Side-chain swaps in a nanobody against an HD-GYP domain-containing protein

The target is an HD-GYP domain-containing protein from unclassified Acidobacteriota.

Target sequence: MVPGADPEAVADEQRRAHQLRVVVDLTCAVLRQGRLRRAEAEELVAATRRRALELFPGKEDVFDLVLAPRFARLLEEFVRPRDGARVLPFRRR

Starting nanobody, numbered sequentially along the chain: QLQLVESGGGLVQAGGSMRLSCAASRNIADFLVGWHRQAPGKQRELVAKIEGTSPDYADSVKGRFTISRDNTKNTVYLQMNSLKVEDTAVYYCAAIDEPLFRQYWGQGTQVTVSS

Modelled complex:
């Protein structure tokens, strides 16, 4: 194993991390708009996962521990149930 | 660069208790931190994680294990109660720096639960 970090490898990792941050931020913003149906939102999250793992192969654990729960919370908060009428809690806290 | 060092492992009888500690070389308050374990011949599995003040546990340890941290000491703990022989494993501390999509691991501490 080569000791120390290769500067090109470090720069590449930082570029990929930036690209992932942009994709994740966009996914979060689209989900927060509340305009997608459940199936569309789930498809967007699945596409985001595929992109993340293209950028960071073998990092399923990081995605599943950090990003998947975040997207799950956004789905619960901003995305309508698949078959139900929208629940409107406008008079509650 | 982040270094993680586990301590507190050893031999304990079934039904007993043990606390593991994980010392971090710098502040990890903003990291998702957790404990994983690997039993002989098995894949490494998540045991417990904590992000901020929100802990989460594998079903096999719920009610028996408690993850906590002391950010002033850069230390993460795993309190293990009601230990079973199947809890025998090497336990690893892990921390995730989400902005860099990077996970750090300790070297592990052996926990052996005898019947």
């Amino acid at each position: 194993m080569v000791p120390g970090a290769d500067p090109e490898a470090v720069a590449d990792e930082q570029r990929r991390a930036h690209q992932l941050r942009v994709v994740v931020d966009l996914t979060c913003a689209v989900l927060r708009q509340g305009r997608l149906r459940r199936a569309e939102a789930e498809e967007l999250v699945a596409a985001t996962r595929r992109r993340a793992l293209e950028l960071f192969p073998g990092k399923e654990d990081v995605f599943d521990l950090v990003l998947a729960p975040r997207f799950a919370r956004l789905l619960e908060e901003f995305v309508r149930p698949r078959d139900g009428a929208r629940v409107l809690p406008f008079r509650r806290r | 660069q982040l270094q993680l060092v586990e301590s507190g492992g050893g031999l304990v009888q079934a039904g007993g208790s043990m606390r593991l500690s994980c010392a971090a070389s710098r502040n990890i308050a903003d990291f998702l931190v957790g404990w994983h374990r690997q039993a002989p011949g098995k894949q490494r599995e998540l045991v417990a994680k904590i992000e901020g003040t929100s802990p989460d546990y594998a079903d096999s340890v719920k009610g028996r294990f408690t993850i906590s941290r002391d950010n002033t000491k850069n230390t993460v703990y795993l309190q293990m109660n009601s230990l079973k022989v199947e809890d025998t494993a090497v336990y690893y501390c892990a921390a995730i720096d989400e902005p860099l999509f990077r996970q750090y691991w300790g070297q592990g501490t052996q926990v052996t639960v005898s019947s």

All structures and effects on binding here are computed from a model of the interface, not measured.

Problem: If the starting design, our first parent, acquires F101D+R102H+Q103L in CDR3, which way does binding move? Binder Phe101 sits among target Leu20, Phe56, Lys59, Val62, Phe63 and Leu67. Binder Arg102 forms a salt bridge with target Glu13, and binder Gln103 rests on target Val62.

Solution: Sharply downward, the model predicts, with no reliable pose. A charged aspartate in a largely hydrophobic pocket is a likely cause, though the swaps are not separated.

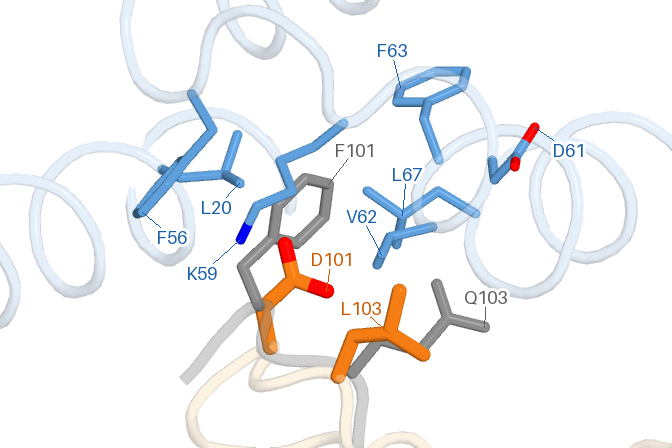
F101D and Q103L on the parent's pose near target Leu20, Phe56 and Val62, with old side chains gray, new ones orange and target residues blue. Here and below, any dashes link polar atoms that lie close in one sampled model; a bond that most other predictions lack is treated as absent in the text.

Problem: Is it correct that the CDR3 mutant I96V+P99A outperforms the parent? Binder Ile96 lies against helical target residues Val62, Leu65 and Val66, while binder Pro99 grazes target Ala17.

Solution: Correct; predicted binding improves, and this becomes the parent. Binder Val96 keeps only target Val66, and binder Ala99 brushes target Ala17 and Arg21. The contacts do not explain the gain; removing proline may let the loop settle better.

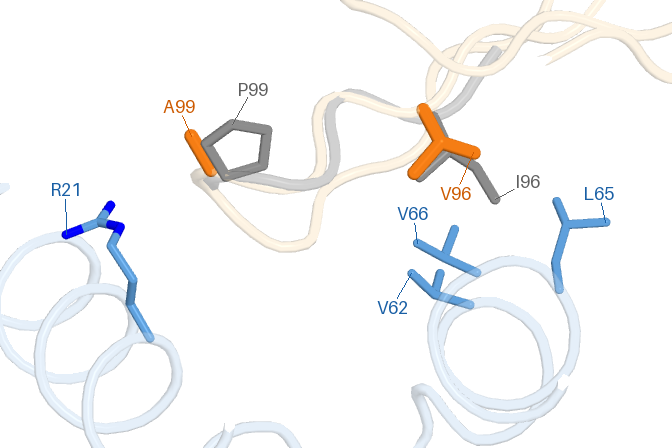
I96V and P99A beside target Arg21, Val62, Leu65 and Val66.

Problem: Does L32I+L100I+F101I improve binding? Binder Leu32, in CDR1, contacts target Leu65 and Val66. In CDR3, Leu100 skims target Glu13, Ala17 and Phe56, and binder Phe101 fills its pocket, its backbone now hydrogen-bonded to target Lys59.

Solution: No, predicted binding is far worse, and the placement becomes uncertain. All three positions stay hydrophobic, so shape probably matters: isoleucine branches right beside the backbone.

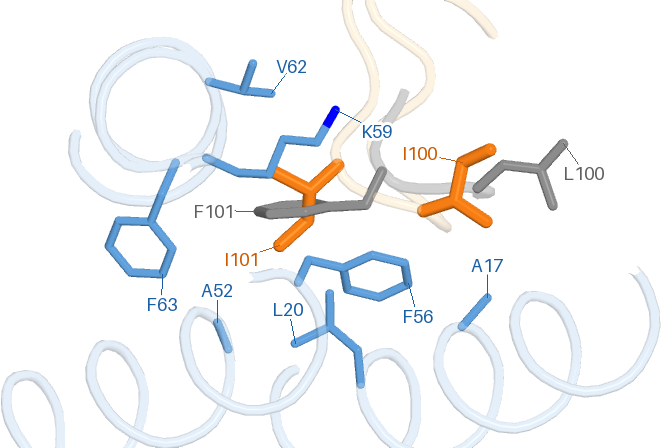
F101I and L100I near target Ala17, Leu20 and Phe56.

Problem: Suppose the parent takes on E98D+F101V: where does binding go? Binder Glu98, in CDR3, touches target Val66 and pairs with target Arg70, while binder Phe101 occupies the pocket.

Solution: Far downward, by prediction, leaving no dependable pose. Both replacements are shorter, so they may fail to reach the arginine and the pocket walls.

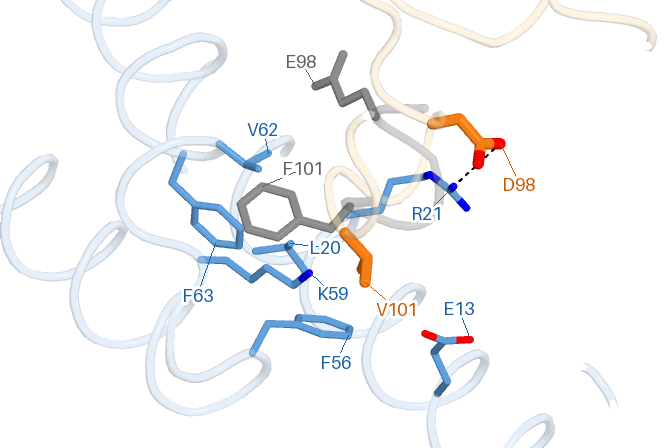
F101V and E98D with target Leu20, Phe56 and Phe63.

Problem: Is it true that P55A+D97N+A99P beats the parent? Binder Pro55 in CDR2 and Asp97 in CDR3 make no consistent contact, and binder Ala99 lightly touches target Ala17 and Arg21.

Solution: No; it is predicted to underperform. Binder Pro99 presses on target Ala17, and the hydrogen bond from binder Phe101 to target Lys59 disappears. Restoring proline may constrain the loop, although the other two positions, still out of contact, could act indirectly.

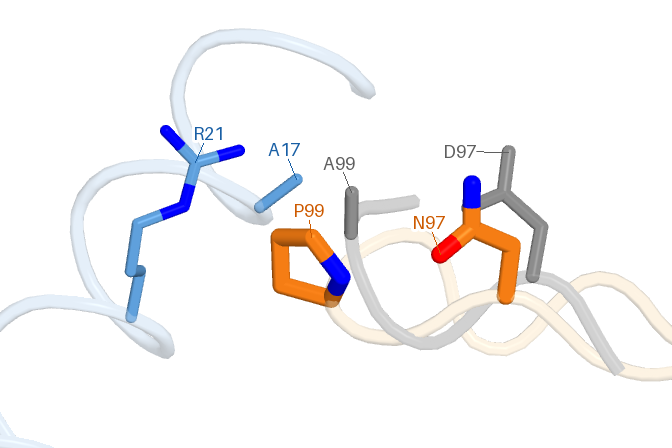
A99P and D97N with target Ala17 and Arg21.

Problem: Does F101I+Q103R strengthen binding? Binder Phe101 holds the pocket, while binder Gln103 only brushes target Asp61, Val62 and Leu65.

Solution: No, computed binding is much weaker, with no convincing pose. Isoleucine may again fit the pocket poorly, but the long, charged arginine could share the blame.

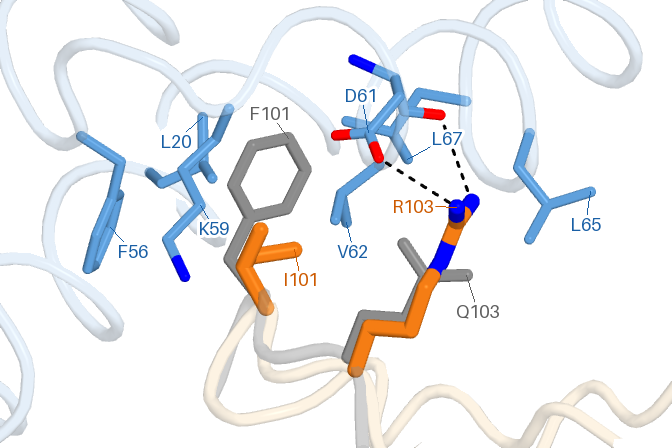
F101I and Q103R near target Phe56, Asp61 and Leu65.

Problem: Which way does binding shift with E51L+R102P+Q103L? Binder Glu51, in CDR2, forms a salt bridge with target Arg70, as binder Arg102 does with target Glu13. Binder Gln103 grazes the helix around target Val62.

Solution: Steeply downward in the prediction, and no clear pose emerges. Two salt-bridging side chains go at once, which plausibly hurts, and proline may also distort CDR3.

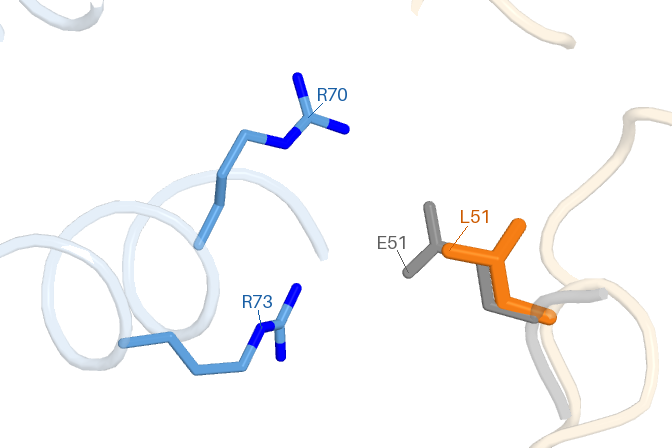
E51L, laid onto the parent's pose, with target Arg70 and Arg73.

Problem: Is it correct that L100Y+Q103V outperforms the parent? Binder Leu100 makes glancing contact with target Glu13, Ala17 and Phe56, as binder Gln103 does with target Asp61, Val62 and Leu65.

Solution: Incorrect; it is predicted to do far worse and cannot be placed reliably. Such light contacts do not explain the drop. Bulky tyrosine or branched valine may disturb the loop around binder Phe101.

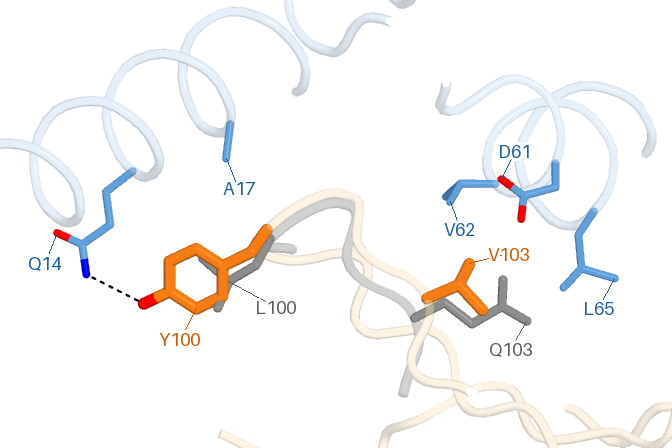
L100Y and Q103V beside target Gln14, Ala17 and Val62.

Problem: Does E51D+E98V+R102Y improve binding? Binder Glu51 and Glu98 both pair with target Arg70, and binder Arg102 pairs with target Glu13.

Solution: No, predicted binding is worse. Binder Asp51 keeps its salt bridge, but binder Val98 merely leans on target Val66 and Arg70, and binder Tyr102 grazes target Lys59. Losing two charge pairs, along with the backbone hydrogen bond of binder Phe101, probably accounts for the decline.

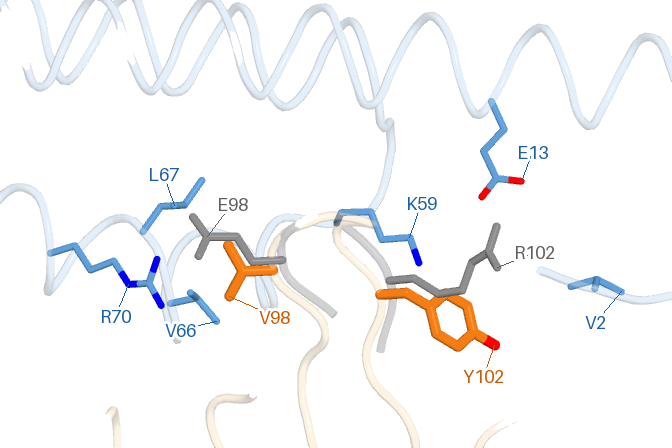
E98V and R102Y with target Glu13, Lys59, Val66 and Arg70.

Problem: If the parent acquires K49V+Q103V, how does binding move? Binder Lys49, in CDR2, hydrogen-bonds to the backbone of target Leu65, a residue that binder Gln103 also skims.

Solution: Far downward, according to the model, which finds no trustworthy pose. Valine's side chain cannot donate that hydrogen bond, a possible cause, though Q103V also appears in an earlier losing mutant.

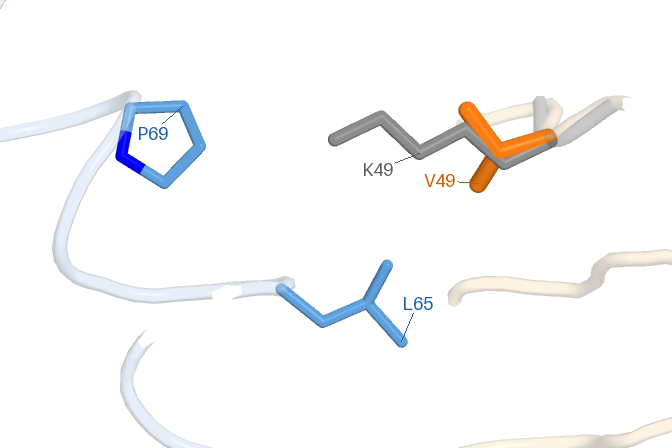
K49V, laid onto the parent's pose, near target Leu65 and Pro69.

Problem: Is it fair to say that K49V+F101W+R102E surpasses the parent? Binder Lys49 bonds to the target backbone, binder Phe101 fills the pocket, and binder Arg102 pairs with target Glu13.

Solution: No; predicted binding falls far below the parent's, and the pose is unresolved. Glutamate may repel target Glu13, compounding the removal of the lysine and the extra bulk of tryptophan.

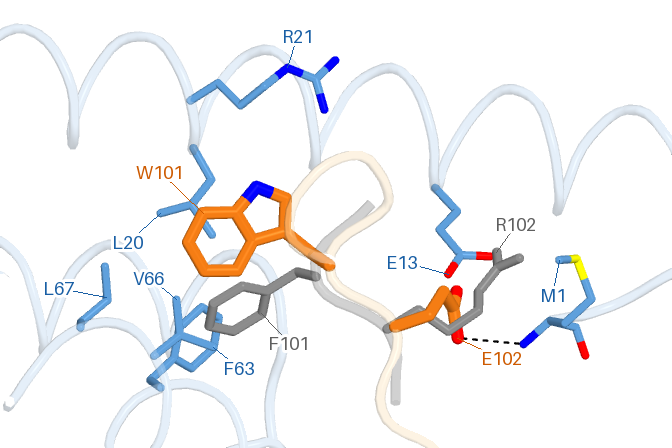
F101W and R102E with target Glu13, Leu20 and Phe63.

Problem: Does V96P+E98G help binding? Binder Val96 and Glu98 both rest against target Val66, and the glutamate also pairs with target Arg70.

Solution: No, it is expected to hurt greatly, and the model settles on no firm arrangement. Glycine removes the charge and adds flexibility, while proline restricts the backbone, so CDR3 may lose both its shape and a salt bridge.

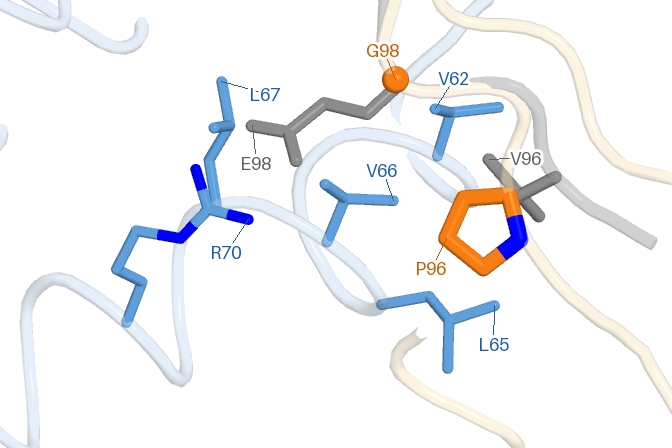
V96P and E98G near target Val62, Val66 and Arg70.

Problem: Where does binding head with A99G+F101P? Binder Ala99 brushes target Ala17 and Arg21, while binder Phe101 fills the pocket and bonds through its backbone to target Lys59.

Solution: Far downward, by prediction, with no secure placement. Proline probably fills little of the pocket and bends the backbone, and glycine may loosen the loop.

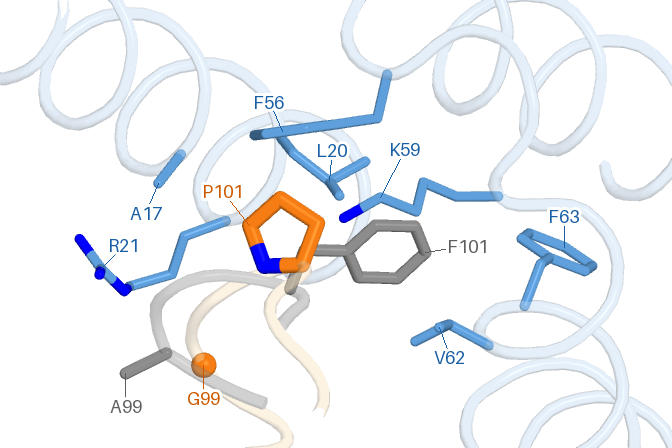
F101P and A99G, laid onto the parent's pose, near target Ala17, Leu20 and Phe56.

Problem: Is it true that E98V+F101W outdoes the parent? Binder Glu98 meets target Val66 and Arg70, and binder Phe101 sits in the pocket by target Leu20 and Phe56.

Solution: No; it is predicted to bind worse. Binder Trp101 keeps the pocket contacts and hydrogen bond and also reaches target Ala52. Binder Val98 still touches target Val66 but forms no salt bridge. That loss may outweigh the added packing, or tryptophan may itself be a strained fit.

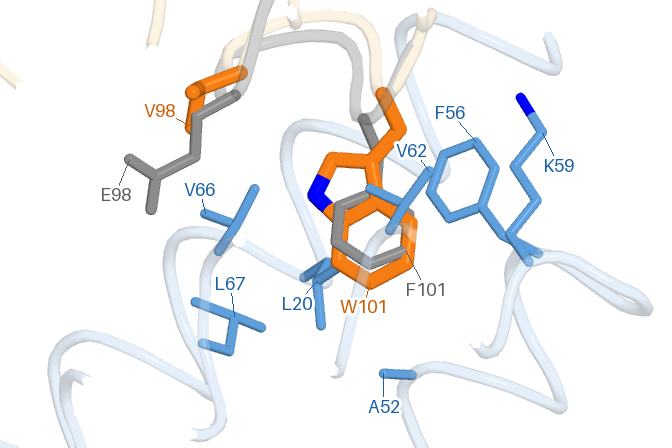
F101W and E98V with target Leu20, Ala52, Phe56 and Val66.

Problem: Does F31M+F101L+Q103K improve binding? Binder Phe31, in CDR1, makes no lasting contact. Binder Phe101 occupies the pocket, and binder Gln103 skims target Asp61, Val62 and Leu65.

Solution: Yes, predicted binding is better, and this mutant becomes the parent. Binder Leu101 keeps target Leu20, Phe56, Lys59 and Val62 but loses the other pocket contacts and the hydrogen bond. Binder Met31 stays clear, and binder Lys103 grazes target Val62 and Leu65. Binder Leu100 settles against target Phe56, while binder Leu32 and framework Leu46 let go of target Leu65. The contacts leave the gain unexplained, though leucine, branching farther from the backbone, may suit the pocket better than isoleucine or valine.

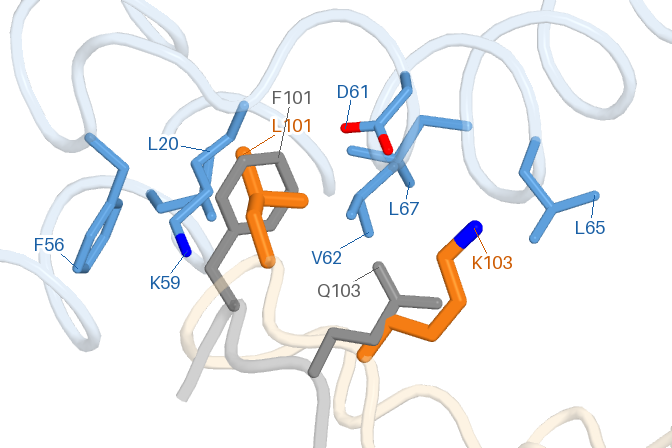
F101L and Q103K near target Leu20, Phe56, Val62 and Leu65.

Problem: If the parent acquires V33P+K103Q, which way does binding move? Binder Val33, in CDR1, has no regular contact with the target, and binder Lys103 lightly touches target Val62 and Leu65.

Solution: Strongly upward, the model predicts, making this the new parent. Binder Pro33 remains out of contact, and the restored Gln103 grazes the same two residues. Elsewhere, binder Leu46 regains target Leu65, and binder Val96 reaches target Val62. The effect seems indirect: proline may stiffen CDR1, or removing the charge may help the binder seat against the helix.

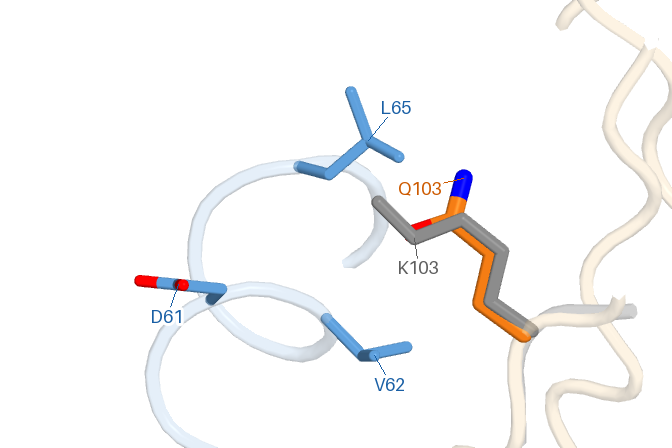
K103Q beside target Asp61, Val62 and Leu65.

Problem: Is it correct that L101F+Q103R outperforms the parent? Binder Leu101 now contacts target Leu20, Lys59 and Val62, and binder Gln103 brushes target Val62 and Leu65.

Solution: Incorrect; computed binding is far worse. Binder Phe101 recovers its wider pocket contacts, and binder Arg103 rests on target Leu65 and forms a salt bridge with target Asp61. But binder Val96, Glu98 and Leu100 lose their packing against target Val62, Leu67 and Glu13, respectively. The larger side chains may gain contacts by displacing the rest of the loop.

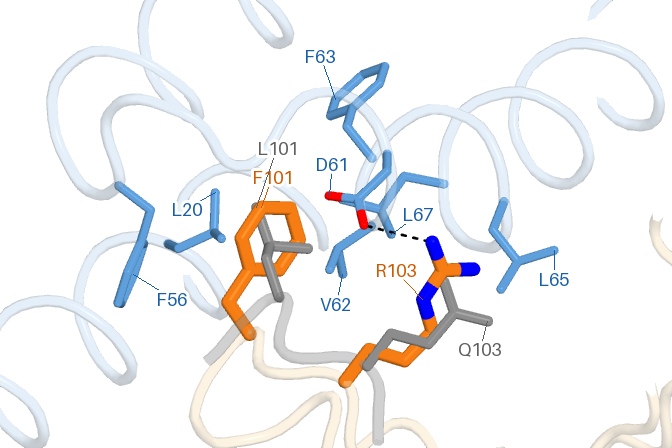
L101F and Q103R with target Leu20, Phe56, Asp61 and Leu65.

Problem: Does V96D+Q103V strengthen binding? Binder Val96 lies against target Val62 and Val66, and binder Gln103 skims target Val62 and Leu65.

Solution: No, predicted binding is much weaker. Binder Asp96 keeps only target Val66, and binder Val103 leans on target Leu65. Binder Lys49 and Leu101 gain hydrogen bonds, but Leu101 trades target Val62 for Leu67, and binder Leu32 and Leu46 lose their helix contacts. A charge against this hydrophobic face is probably costly, and Q103V may contribute.

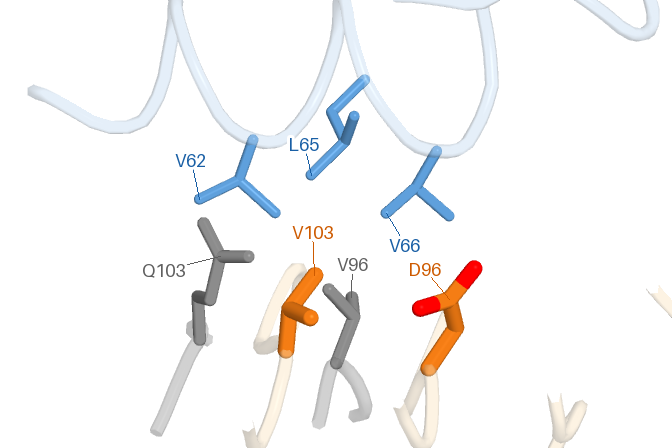
V96D and Q103V near target Val62, Leu65 and Val66.

Problem: Suppose the parent takes on L100K+Q103F: where does binding go? Binder Leu100 rests on target Glu13 and Phe56, while binder Gln103 grazes target Val62 and Leu65.

Solution: Sharply downward in the prediction. Binder Lys100 keeps both contacts, adds target Ala17 and forms a salt bridge with target Glu13. Binder Phe103 spreads over target Val62, Leu65 and Val66, while binder Leu46 and Val96 lose target Leu65 and Val62, respectively. The ring may be crowding its neighbors off the helix, though lysine could also play a part.

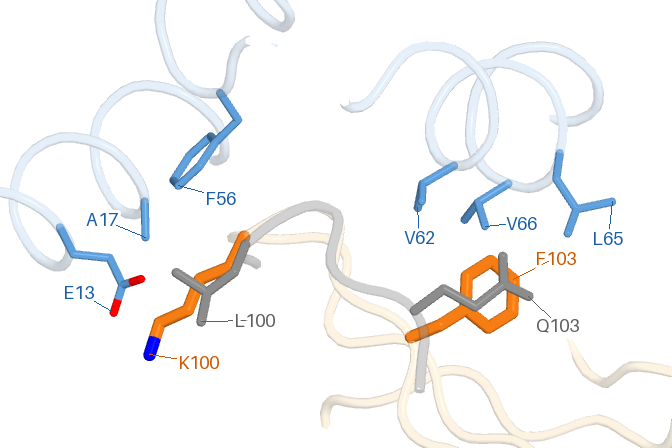
L100K and Q103F with target Glu13, Phe56, Val62 and Leu65.

The best design overall carries F31M+V33P+I96V+P99A+F101L. It is predicted to bind far better than the start, with a confidently modelled interface.

Final sequence: QLQLVESGGGLVQAGGSMRLSCAASRNIADMLPGWHRQAPGKQRELVAKIEGTSPDYADSVKGRFTISRDNTKNTVYLQMNSLKVEDTAVYYCAAVDEALLRQYWGQGTQVTVSS

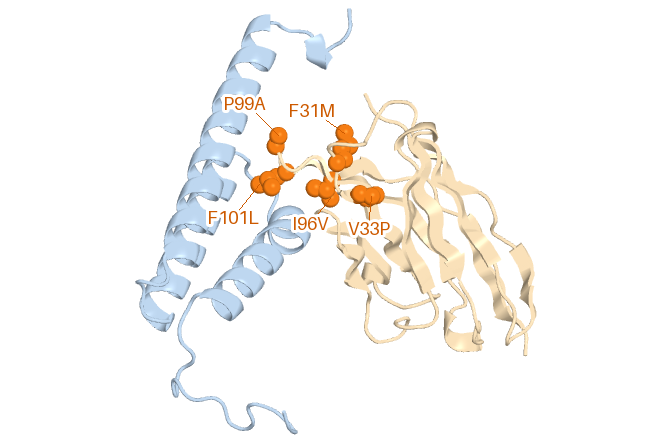
The whole final complex, with the target pale blue, the binder pale orange and side chains that differ from the start as orange spheres.

The predictions favor hydrophobic cover for the target helix bearing Val62, Leu65 and Val66, supplied by binder Leu32, Leu46 and Val96. The pocket by target Leu20 takes leucine or phenylalanine at binder position 101, with leucine in the best design and binder Leu100 beside it on target Phe56. Complementary charges surround this core: binder Glu51 pairs with target Arg73, binder Glu98 with target Arg70, and binder Arg102 with target Glu13. Binder Pro33, Ala99 and Gln103 touch little or nothing, yet accompany the predicted gains.

Because the swaps come in groups, the cautions are inferences. The predictions favor keeping binder Lys49 and the salt bridges, and avoiding aspartate or proline at binder positions 96 and 101, isoleucine or valine at 101, and arginine or a hydrophobic side chain at 103. They also disfavor added contacts that come at the expense of packing on the target helix.